Scientist: What is the starting design, and how does it sit on the target, a CdiI immunity protein domain-containing protein from Enterobacterales?

The target sequence is MKTNYCILGNNYHIENVENIYDEISALDFNKTELEEVTRLDEDLFQLALNDGVVVDIGWYPSFEEGGEFIIQMIQNSDWDHPIIKISSGWDKNELIEKLNIVLEQLPFCLKS

The starting nanobody is QVQLQESGGGLVQAGGSLRLSCTTSGRTDRIYALSWFRQAPGEEREFVGAIIVSSGETYYADSVKGRFTISRDNAKNTFYLQMNSLKTEDTAVYYCAALRGERPPDSPEWYSYWGQGTQVTVSS

The predicted pose of the binder on its target:
């Protein structure tokens, strides 16, 4: 059972992963928002755990300069009431920091 | 990413039928739901119905339930809206849309990918 994941250049130990989708690690943060904008949609990252927890990252508004990453933790498909919802601008270090705040809430996640 | 193109709109008399088509292309491997929305002049975009790609399960707004049917032809990368027993209040621009990743399919704010729309006009 896989438990080691590399996300945005950092290694994490995460248990009980049902599925992971990661296009956010492929973004080039040395480029401007405009230069990457065609890749910036609602579905950049989604981690689904077996217990019904989802960690989701999208860029809003999609395909627009001046948007932001929205990082959400959702329980049992209740997208109307996320456990956590925070935002990050176009900065790799800020995005990593904000994602870590959310991942720290998972009971079996350790940053290596 | 995902491109969508509607066709099949037009003028039809009340009580009649019309079938809309939507072709999809591009990055289709992550599509969770394929949906129809509609917008009458001066109104907000309204959910009509959706099909969940993995299960084939369909969902409909109460206003169209029993009259409209969504189906999909995977070989043609096309999904359809069959509209029967049309009423004048069904007059709108109809949009197809694709939702990537599991999110509520009846909420337009989660959709990044939309067709350009096709006009449906139901005359009395």
């Amino acid at each position: 059972m896989k438990t080691n994941y590399c996300i945005l250049g950092n290694n994490y130990h995460i248990e009980n992963v049902e599925n992971i989708y990661d296009e956010i690690s492929a973004l080039d943060f040395n480029k401007t928002e405009l230069e990457e904008v065609t890749r910036l949609d609602e579905d950049l990252f989604q981690l689904a755990l077996n217990d019904g927890v989802v960690v989701d990252i999208g860029w809003y508004p999609s395909f627009e300069e001046g948007g932001e990453f929205i990082i959400q933790m959702i329980q049992n498909s209740d997208w109307d009431h996320p456990i956590i919802k925070i935002s990050s601008g176009w900065d790799k270090n800020e995005l990593i920091e904000k994602l870590n705040i959310v991942l720290e809430q998972l009971p079996f996640c350790l940053k290596s | 990413q995902v491109q969508l193109q509607e066709s099949g709109g037009g003028l039809v008399q009340a009580g009649g039928s019309l079938r809309l088509s939507c072709t999809t292309s591009g990055r289709t491997d992550r599509i969770y739901a394929l949906s129809w929305f509609r917008q009458a002049p001066g109104e907000e975009r309204e959910f009509v119905g959706a099909i969940i790609v993995s299960s084939g399960e369909t969902y409909y707004a109460d206003s169209v339930k029993g009259r409209f049917t969504i189906s999909r032809d995977n070989a043609k990368n096309t999904f359809y809206l069959q509209m029967n027993s049309l009423k004048t209040e069904d007059t709108a621009v109809y949009y197809c849309a694709a939702l990537r990743g599991e999110r509520p399919p009846d909420s337009p704010e989660w959709y990044s990918y939309w067709g350009q729309g096709t006009q449906v006009t139901v005359s009395s």

Colleague: Every structure and binding outcome here is computed, and none is measured. Numbering runs sequentially along each chain, with no antibody scheme. The nanobody leans mainly on its CDR3 loop. Its Arg100, Arg103, Ser112 and Tyr113 meet the target's acidic stretch of Asp41, Glu42 and Asp43. Its Pro104 and Trp110 rest against target Trp79, while Ser112 and Tyr113 also touch target Phe63. From CDR1, Arg27 and Arg30 reach the area around target Tyr21.

Scientist: Take the binder swap Glu109→Arg, in CDR3. Would you keep it or drop it?

Colleague: Keep it; predicted binding improves. Glu109 only grazes target Tyr60, whereas arginine forms a salt bridge with target Asp80. Trading a negative charge for a positive one probably suits this acidic surface. The variant becomes the parent, the best design so far, on which further trials build.

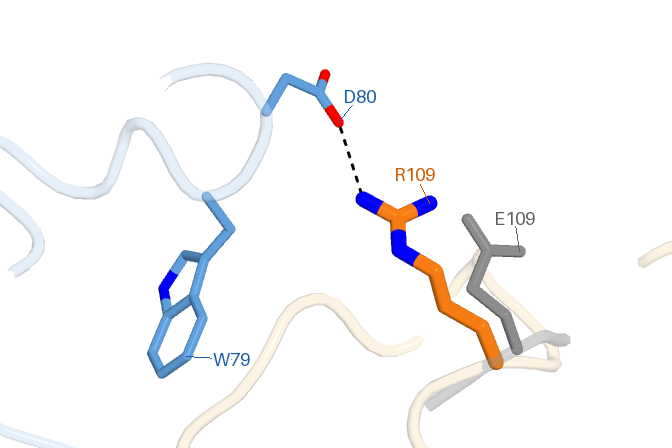
Glu109→Arg near target Trp79 and Asp80, with the old side chain gray, the new one orange and target residues blue. Here and below, any dashes link polar atoms that lie close in one sampled model; the text counts only contacts that most of the models share.

Scientist: Compare Ser112→Arg with the parent. Which binds more tightly?

Colleague: The parent, by a wide predicted margin. Ser112 hydrogen-bonds to target Glu42 and Ser62 and sits against Phe63. The variant cannot be placed reliably, so its contacts are unknown, but arginine may be too large for the space.

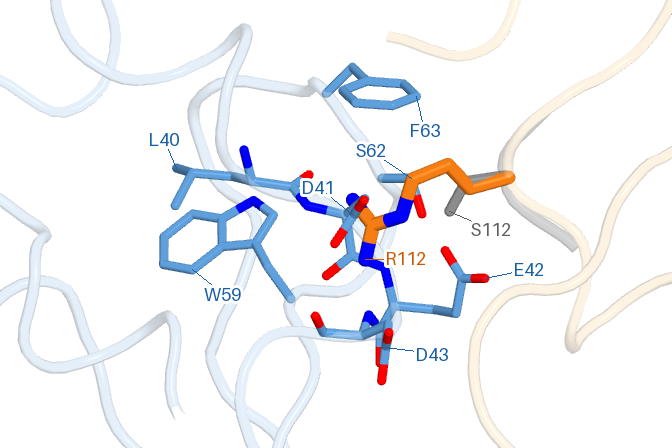
Ser112→Arg laid onto the parent's pose, near target Asp41, Glu42, Ser62 and Phe63.

Scientist: In your opinion, does Glu102→Lys, also in CDR3, weaken or strengthen binding?

Colleague: It is predicted to weaken it greatly. Glu102 hydrogen-bonds through its backbone to target Gln46, and the variant has no trustworthy pose. Lysine has the same backbone, so that contact doesn't explain the loss.

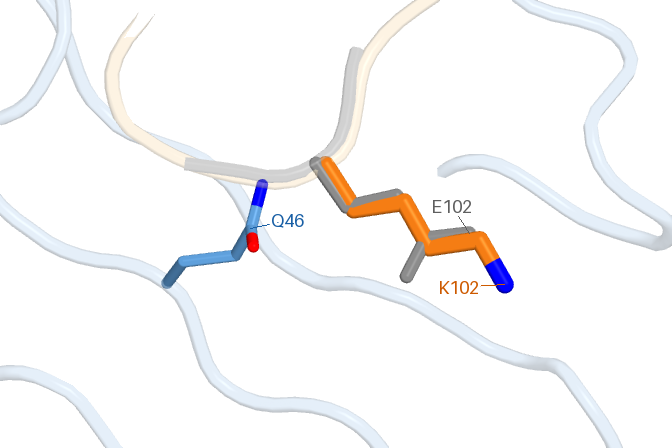
Glu102→Lys laid onto the parent's pose, beside target Gln46.

Scientist: Is the neighbouring swap, Gly101→Leu, predicted to give a better binder?

Colleague: Yes, predicted better. Glycine only brushes target Asp43 and Gln46, while leucine lies against both and reaches Tyr21. The added packing seems to outweigh the loss of binder Arg30's contacts with Asp43 and binder Arg100's hydrogen bond to Tyr21. Leu101 joins Arg109 in the parent.

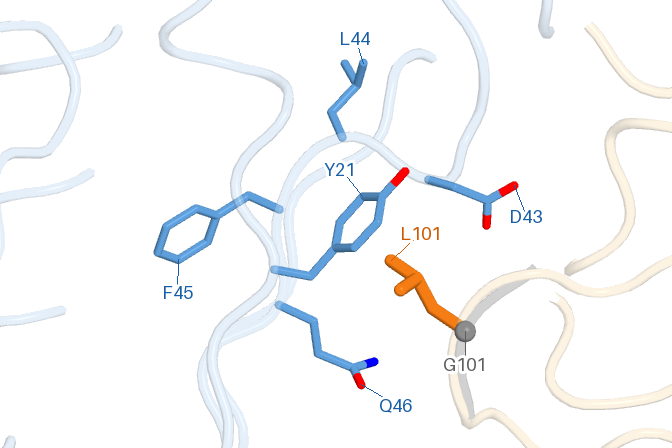
Gly101→Leu among target Tyr21, Asp43, Leu44, Phe45 and Gln46.

Scientist: True or false: Arg103→Lys would outperform the parent.

Colleague: False; the two are predicted to tie. Either side chain forms salt bridges with target Asp43 and Asp56, hydrogen-bonds to the Glu42 backbone and lies against Trp79. Both apparently supply the charge and reach needed here. The parent keeps arginine.

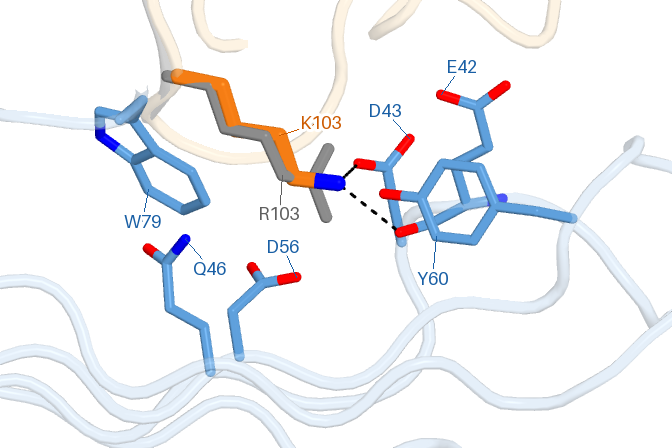
Arg103→Lys with target Glu42, Asp43, Asp56 and Trp79.

Scientist: Would you keep or drop Arg109→Asn together with Ser112→Thr?

Colleague: Drop them; predicted binding suffers badly. Asparagine gives up Arg109's salt bridge to target Asp80 and its hydrogen bond to the Trp79 backbone. Threonine still contacts target Glu42 and Phe63, but lacks serine's bonds to Ser62 and the Glu42 backbone. With both swaps made at once, the blame can't be divided.

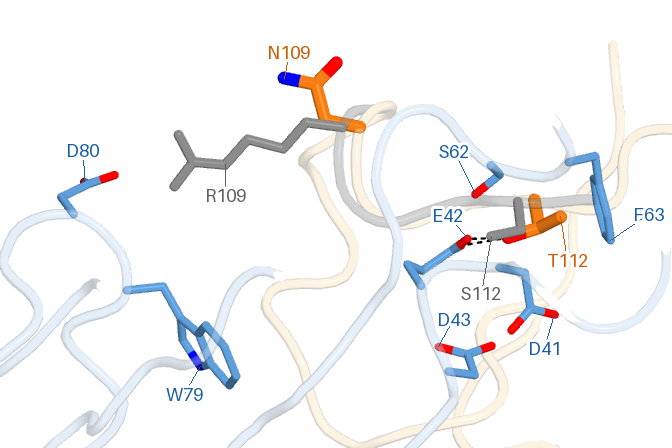
Arg109→Asn and Ser112→Thr with target Glu42, Ser62, Phe63, Trp79 and Asp80.

Scientist: Which binds more tightly, Ser112→Tyr or the parent?

Colleague: The parent is predicted to, by far. Tyrosine still touches target Phe63 but loses the hydrogen bonds to Ser62 and the Glu42 backbone. Binder Tyr113 also stops packing against target Asp41 and Phe63, which suggests that a bulky ring at 112 displaces its neighbour.

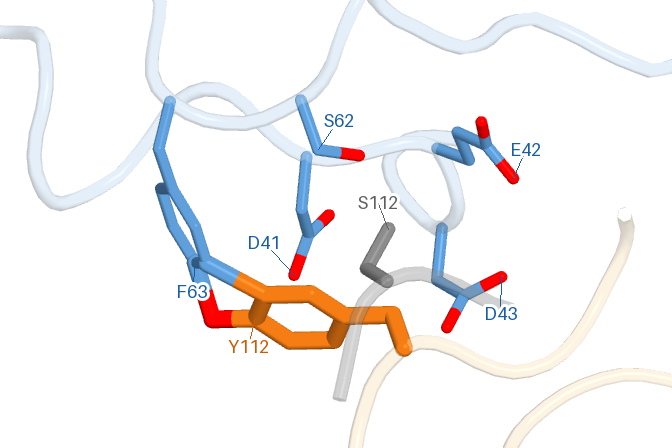
Ser112→Tyr near target Asp41, Glu42, Ser62 and Phe63.

Scientist: What is your view of Tyr113→Arg: does it bind more poorly or more strongly?

Colleague: More poorly, by prediction. Tyrosine hydrogen-bonds to target Asp41 and rests against it and Phe63. Arginine instead forms salt bridges with Asp41, Glu42 and Asp43, while binder Ser112 loses its bond to target Ser62. Charge pairing apparently can't make up for the ring's fit.

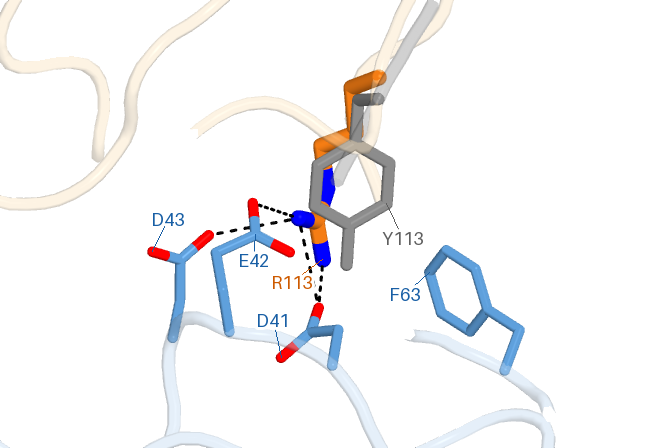
Tyr113→Arg with target Asp41, Glu42, Asp43 and Phe63.

Scientist: Is Leu101→Val predicted to be the better binder?

Colleague: No, predicted comparable. Like leucine, valine touches target Tyr21, Asp43 and Gln46, so a smaller branched side chain seems sufficient. Binder Arg30 and Arg100 gain polar contacts and Ser112 loses one. Leucine stays.

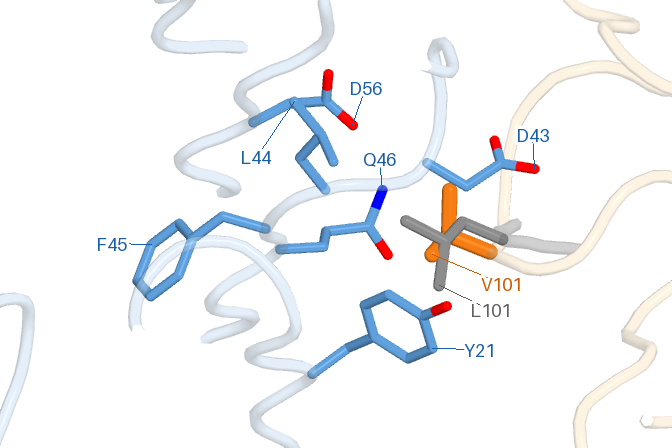
Leu101→Val near target Tyr21, Asp43 and Gln46.

Scientist: True or false: Arg103→Glu with Tyr113→Phe would outperform the parent.

Colleague: False; it is expected to underperform, and it sits differently on the target. Glu103 pairs with target Lys85, abandoning arginine's partners, including Asp43 and Asp56. Phe113 lacks the hydroxyl for bonding to target Asp41 and leaves it and Phe63 for Glu42. Charge repulsion at 103 is a plausible cause, but neither swap is isolated.

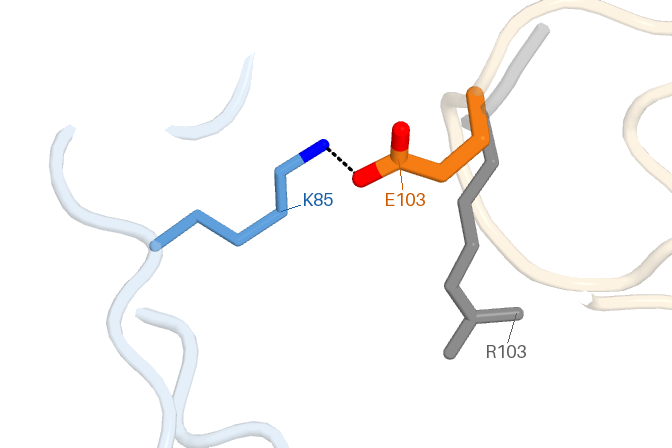
Arg103→Glu beside target Lys85, with the parent laid onto the new pose.

Scientist: Would you keep Leu101→Phe or drop it?

Colleague: Drop it; computed binding suffers. Phenylalanine retains leucine's contacts and adds target Leu44 and Phe45, and binder Arg100 gains salt bridges. The contacts therefore don't explain the decline, though a rigid ring may fit less comfortably than leucine or valine.

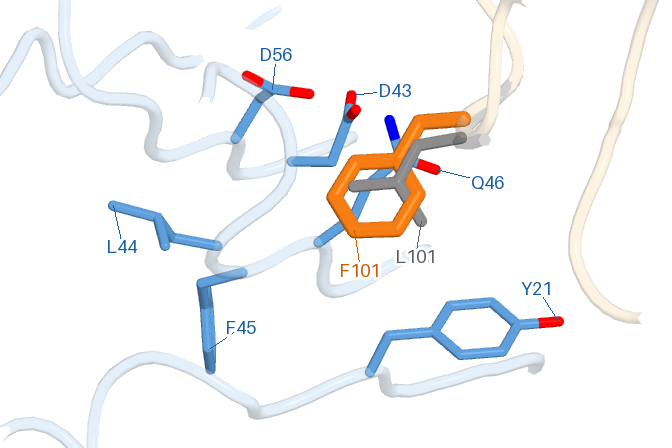
Leu101→Phe among target Tyr21, Asp43, Leu44, Phe45 and Gln46.

Scientist: Compare Pro104→Ile with the parent. Which holds the target more tightly?

Colleague: The parent, and the predicted gap is large. Proline rests on target Trp79, whereas the isoleucine variant finds no dependable pose. Both are hydrophobic, so proline's ring shape or its restraint on the loop may be what matters.

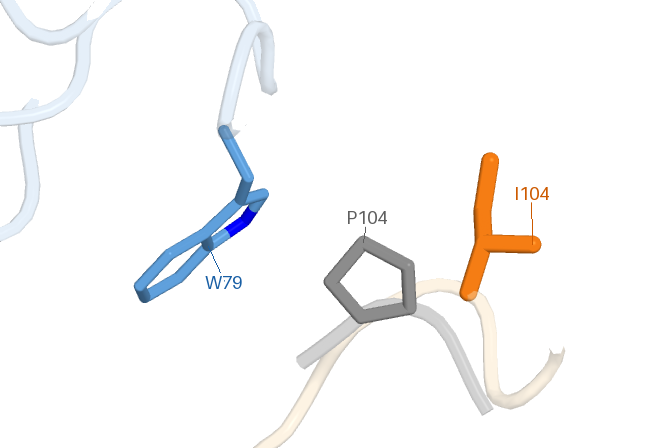
Pro104→Ile laid onto the parent's pose, beside target Trp79.

Scientist: Do you think Trp110→Tyr with Ser112→Arg binds less well than the parent, or better?

Colleague: Far less well, in the prediction. Tyr110 still touches target Trp79. Arg112 forms a salt bridge with target Glu42 but gives up serine's hydrogen bonds, and binder Tyr113 loses its packing. Ser112→Arg already fares badly alone on an earlier parent, so it may account for this, leaving the effect of Tyr110 uncertain.

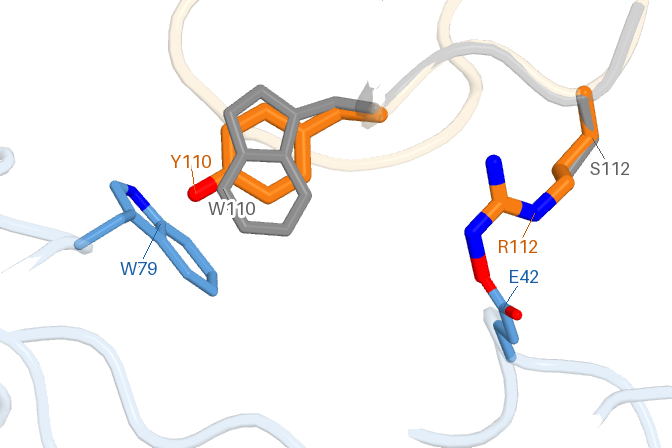
Trp110→Tyr and Ser112→Arg near target Glu42 and Trp79, with the parent laid onto the new pose.

Scientist: Is Tyr113→Leu predicted to be the better binder?

Colleague: No, predicted far worse. Tyrosine's hold on target Asp41 and Phe63 disappears, and leucine makes no lasting contact. Binder Ser112 also loses its bonds to target Ser62 and the Glu42 backbone. These neighbouring binder positions seem to support each other.

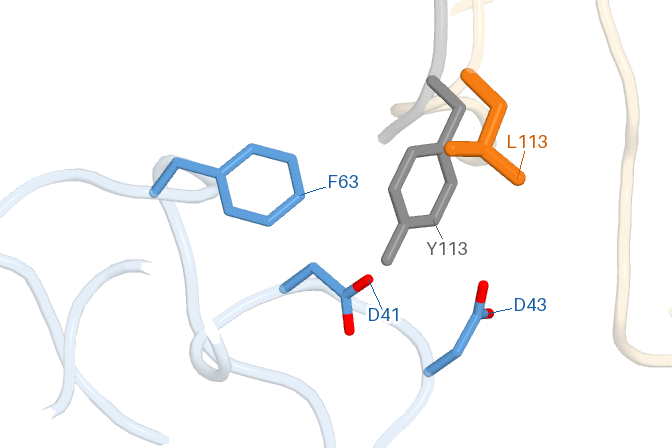
Tyr113→Leu with target Asp41, Asp43 and Phe63.

Scientist: True or false: Trp110→Met would outperform the parent.

Colleague: False; its modelled binding falls far short. Methionine still touches target Trp79, but binder Arg109 loses its links to the Trp79 backbone and Asp80. The broad tryptophan ring may hold this part of the loop in place as a flexible chain cannot.

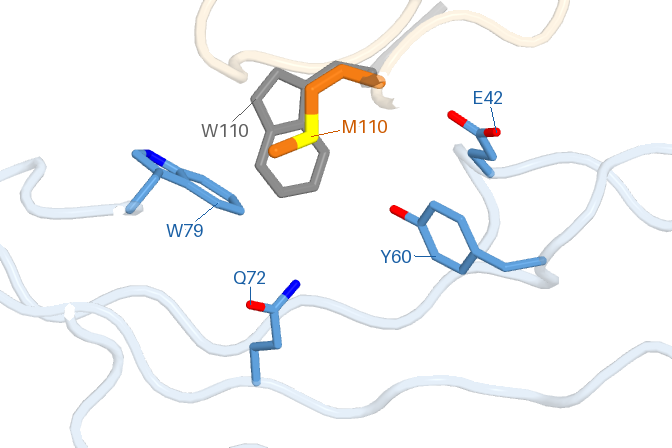
Trp110→Met among target Glu42, Tyr60, Gln72 and Trp79.

Scientist: Would you keep or drop Arg100→Ile together with Arg103→Lys?

Colleague: Keep them; predicted binding improves. In the parent, Arg100 only leans on target Asp43, whereas isoleucine also packs against Tyr21. Lys103 preserves arginine's contacts. Elsewhere, binder Trp110 picks up target Tyr60, and binder Ser112 gains packing with target Asp41 but loses its Ser62 bond. Since Arg103→Lys alone ties with this parent, Ile100 probably drives the gain, though it isn't tried alone. Both enter the parent.

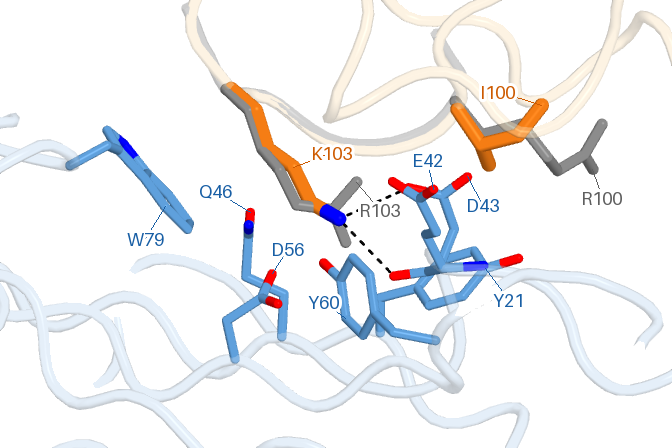
Arg100→Ile and Arg103→Lys with target Tyr21, Glu42, Asp43, Asp56 and Trp79.

Scientist: Compare Ile100→Trp plus Pro104→Asp with that parent. Which binds more tightly?

Colleague: The parent is predicted to bind much more tightly. Its Ile100 touches target Tyr21 and Asp43, and its Pro104 touches Trp79, while the variant has no reliable placement. Tryptophan may crowd its site, and aspartate may loosen the loop or be repelled by the acidic surface, but the effects can't be separated.

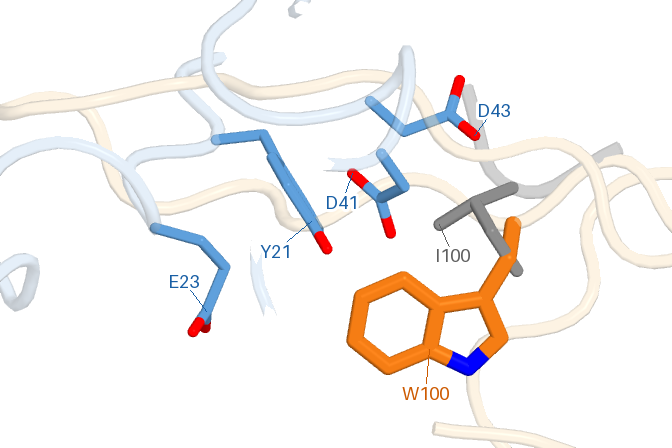
Ile100→Trp laid onto the parent's pose, near target Tyr21, Glu23, Asp41 and Asp43.

Scientist: Which design ranks highest overall?

Colleague: The one carrying Glu109→Arg, Gly101→Leu, Arg100→Ile and Arg103→Lys. It is predicted to bind far better than the start, with a confidently modelled interface.

Its sequence is QVQLQESGGGLVQAGGSLRLSCTTSGRTDRIYALSWFRQAPGEEREFVGAIIVSSGETYYADSVKGRFTISRDNAKNTFYLQMNSLKTEDTAVYYCAALILEKPPDSPRWYSYWGQGTQVTVSS

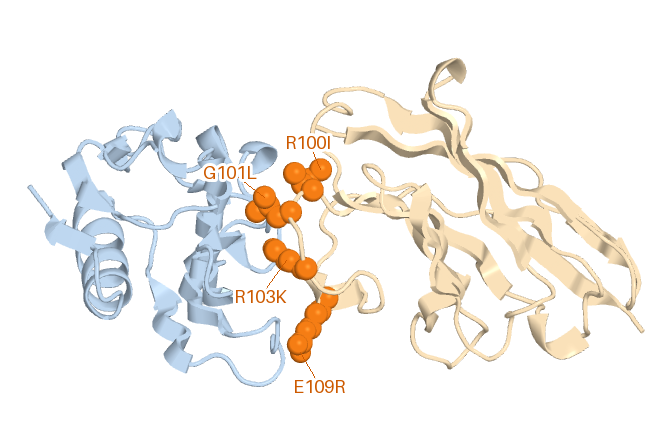
The whole final complex, with the target pale blue, the binder pale orange and the side chains that differ from the start as orange spheres.

Scientist: So what does this target want from a binder?

Colleague: The predictions favor an interface carried by CDR3, with positive charge in particular places: lysine or arginine at 103 for target Asp43 and Asp56, and arginine at 109 for target Asp80. Against target Tyr21 and Asp43 they favor branched hydrophobic side chains, isoleucine at 100 and leucine or valine at 101. They also favor keeping binder Glu102, Pro104 and Trp110, the latter two against target Trp79, along with the small Ser112 and aromatic Tyr113 beside target Asp41 and Phe63.

They argue against bulk at 112, glycine or phenylalanine at 101, and giving up the rings at 104, 110 or 113. Acidic as this surface is, positive charge at 102, 112 or 113 lowers predicted binding, so a charge seems to help only where its side chain also fits.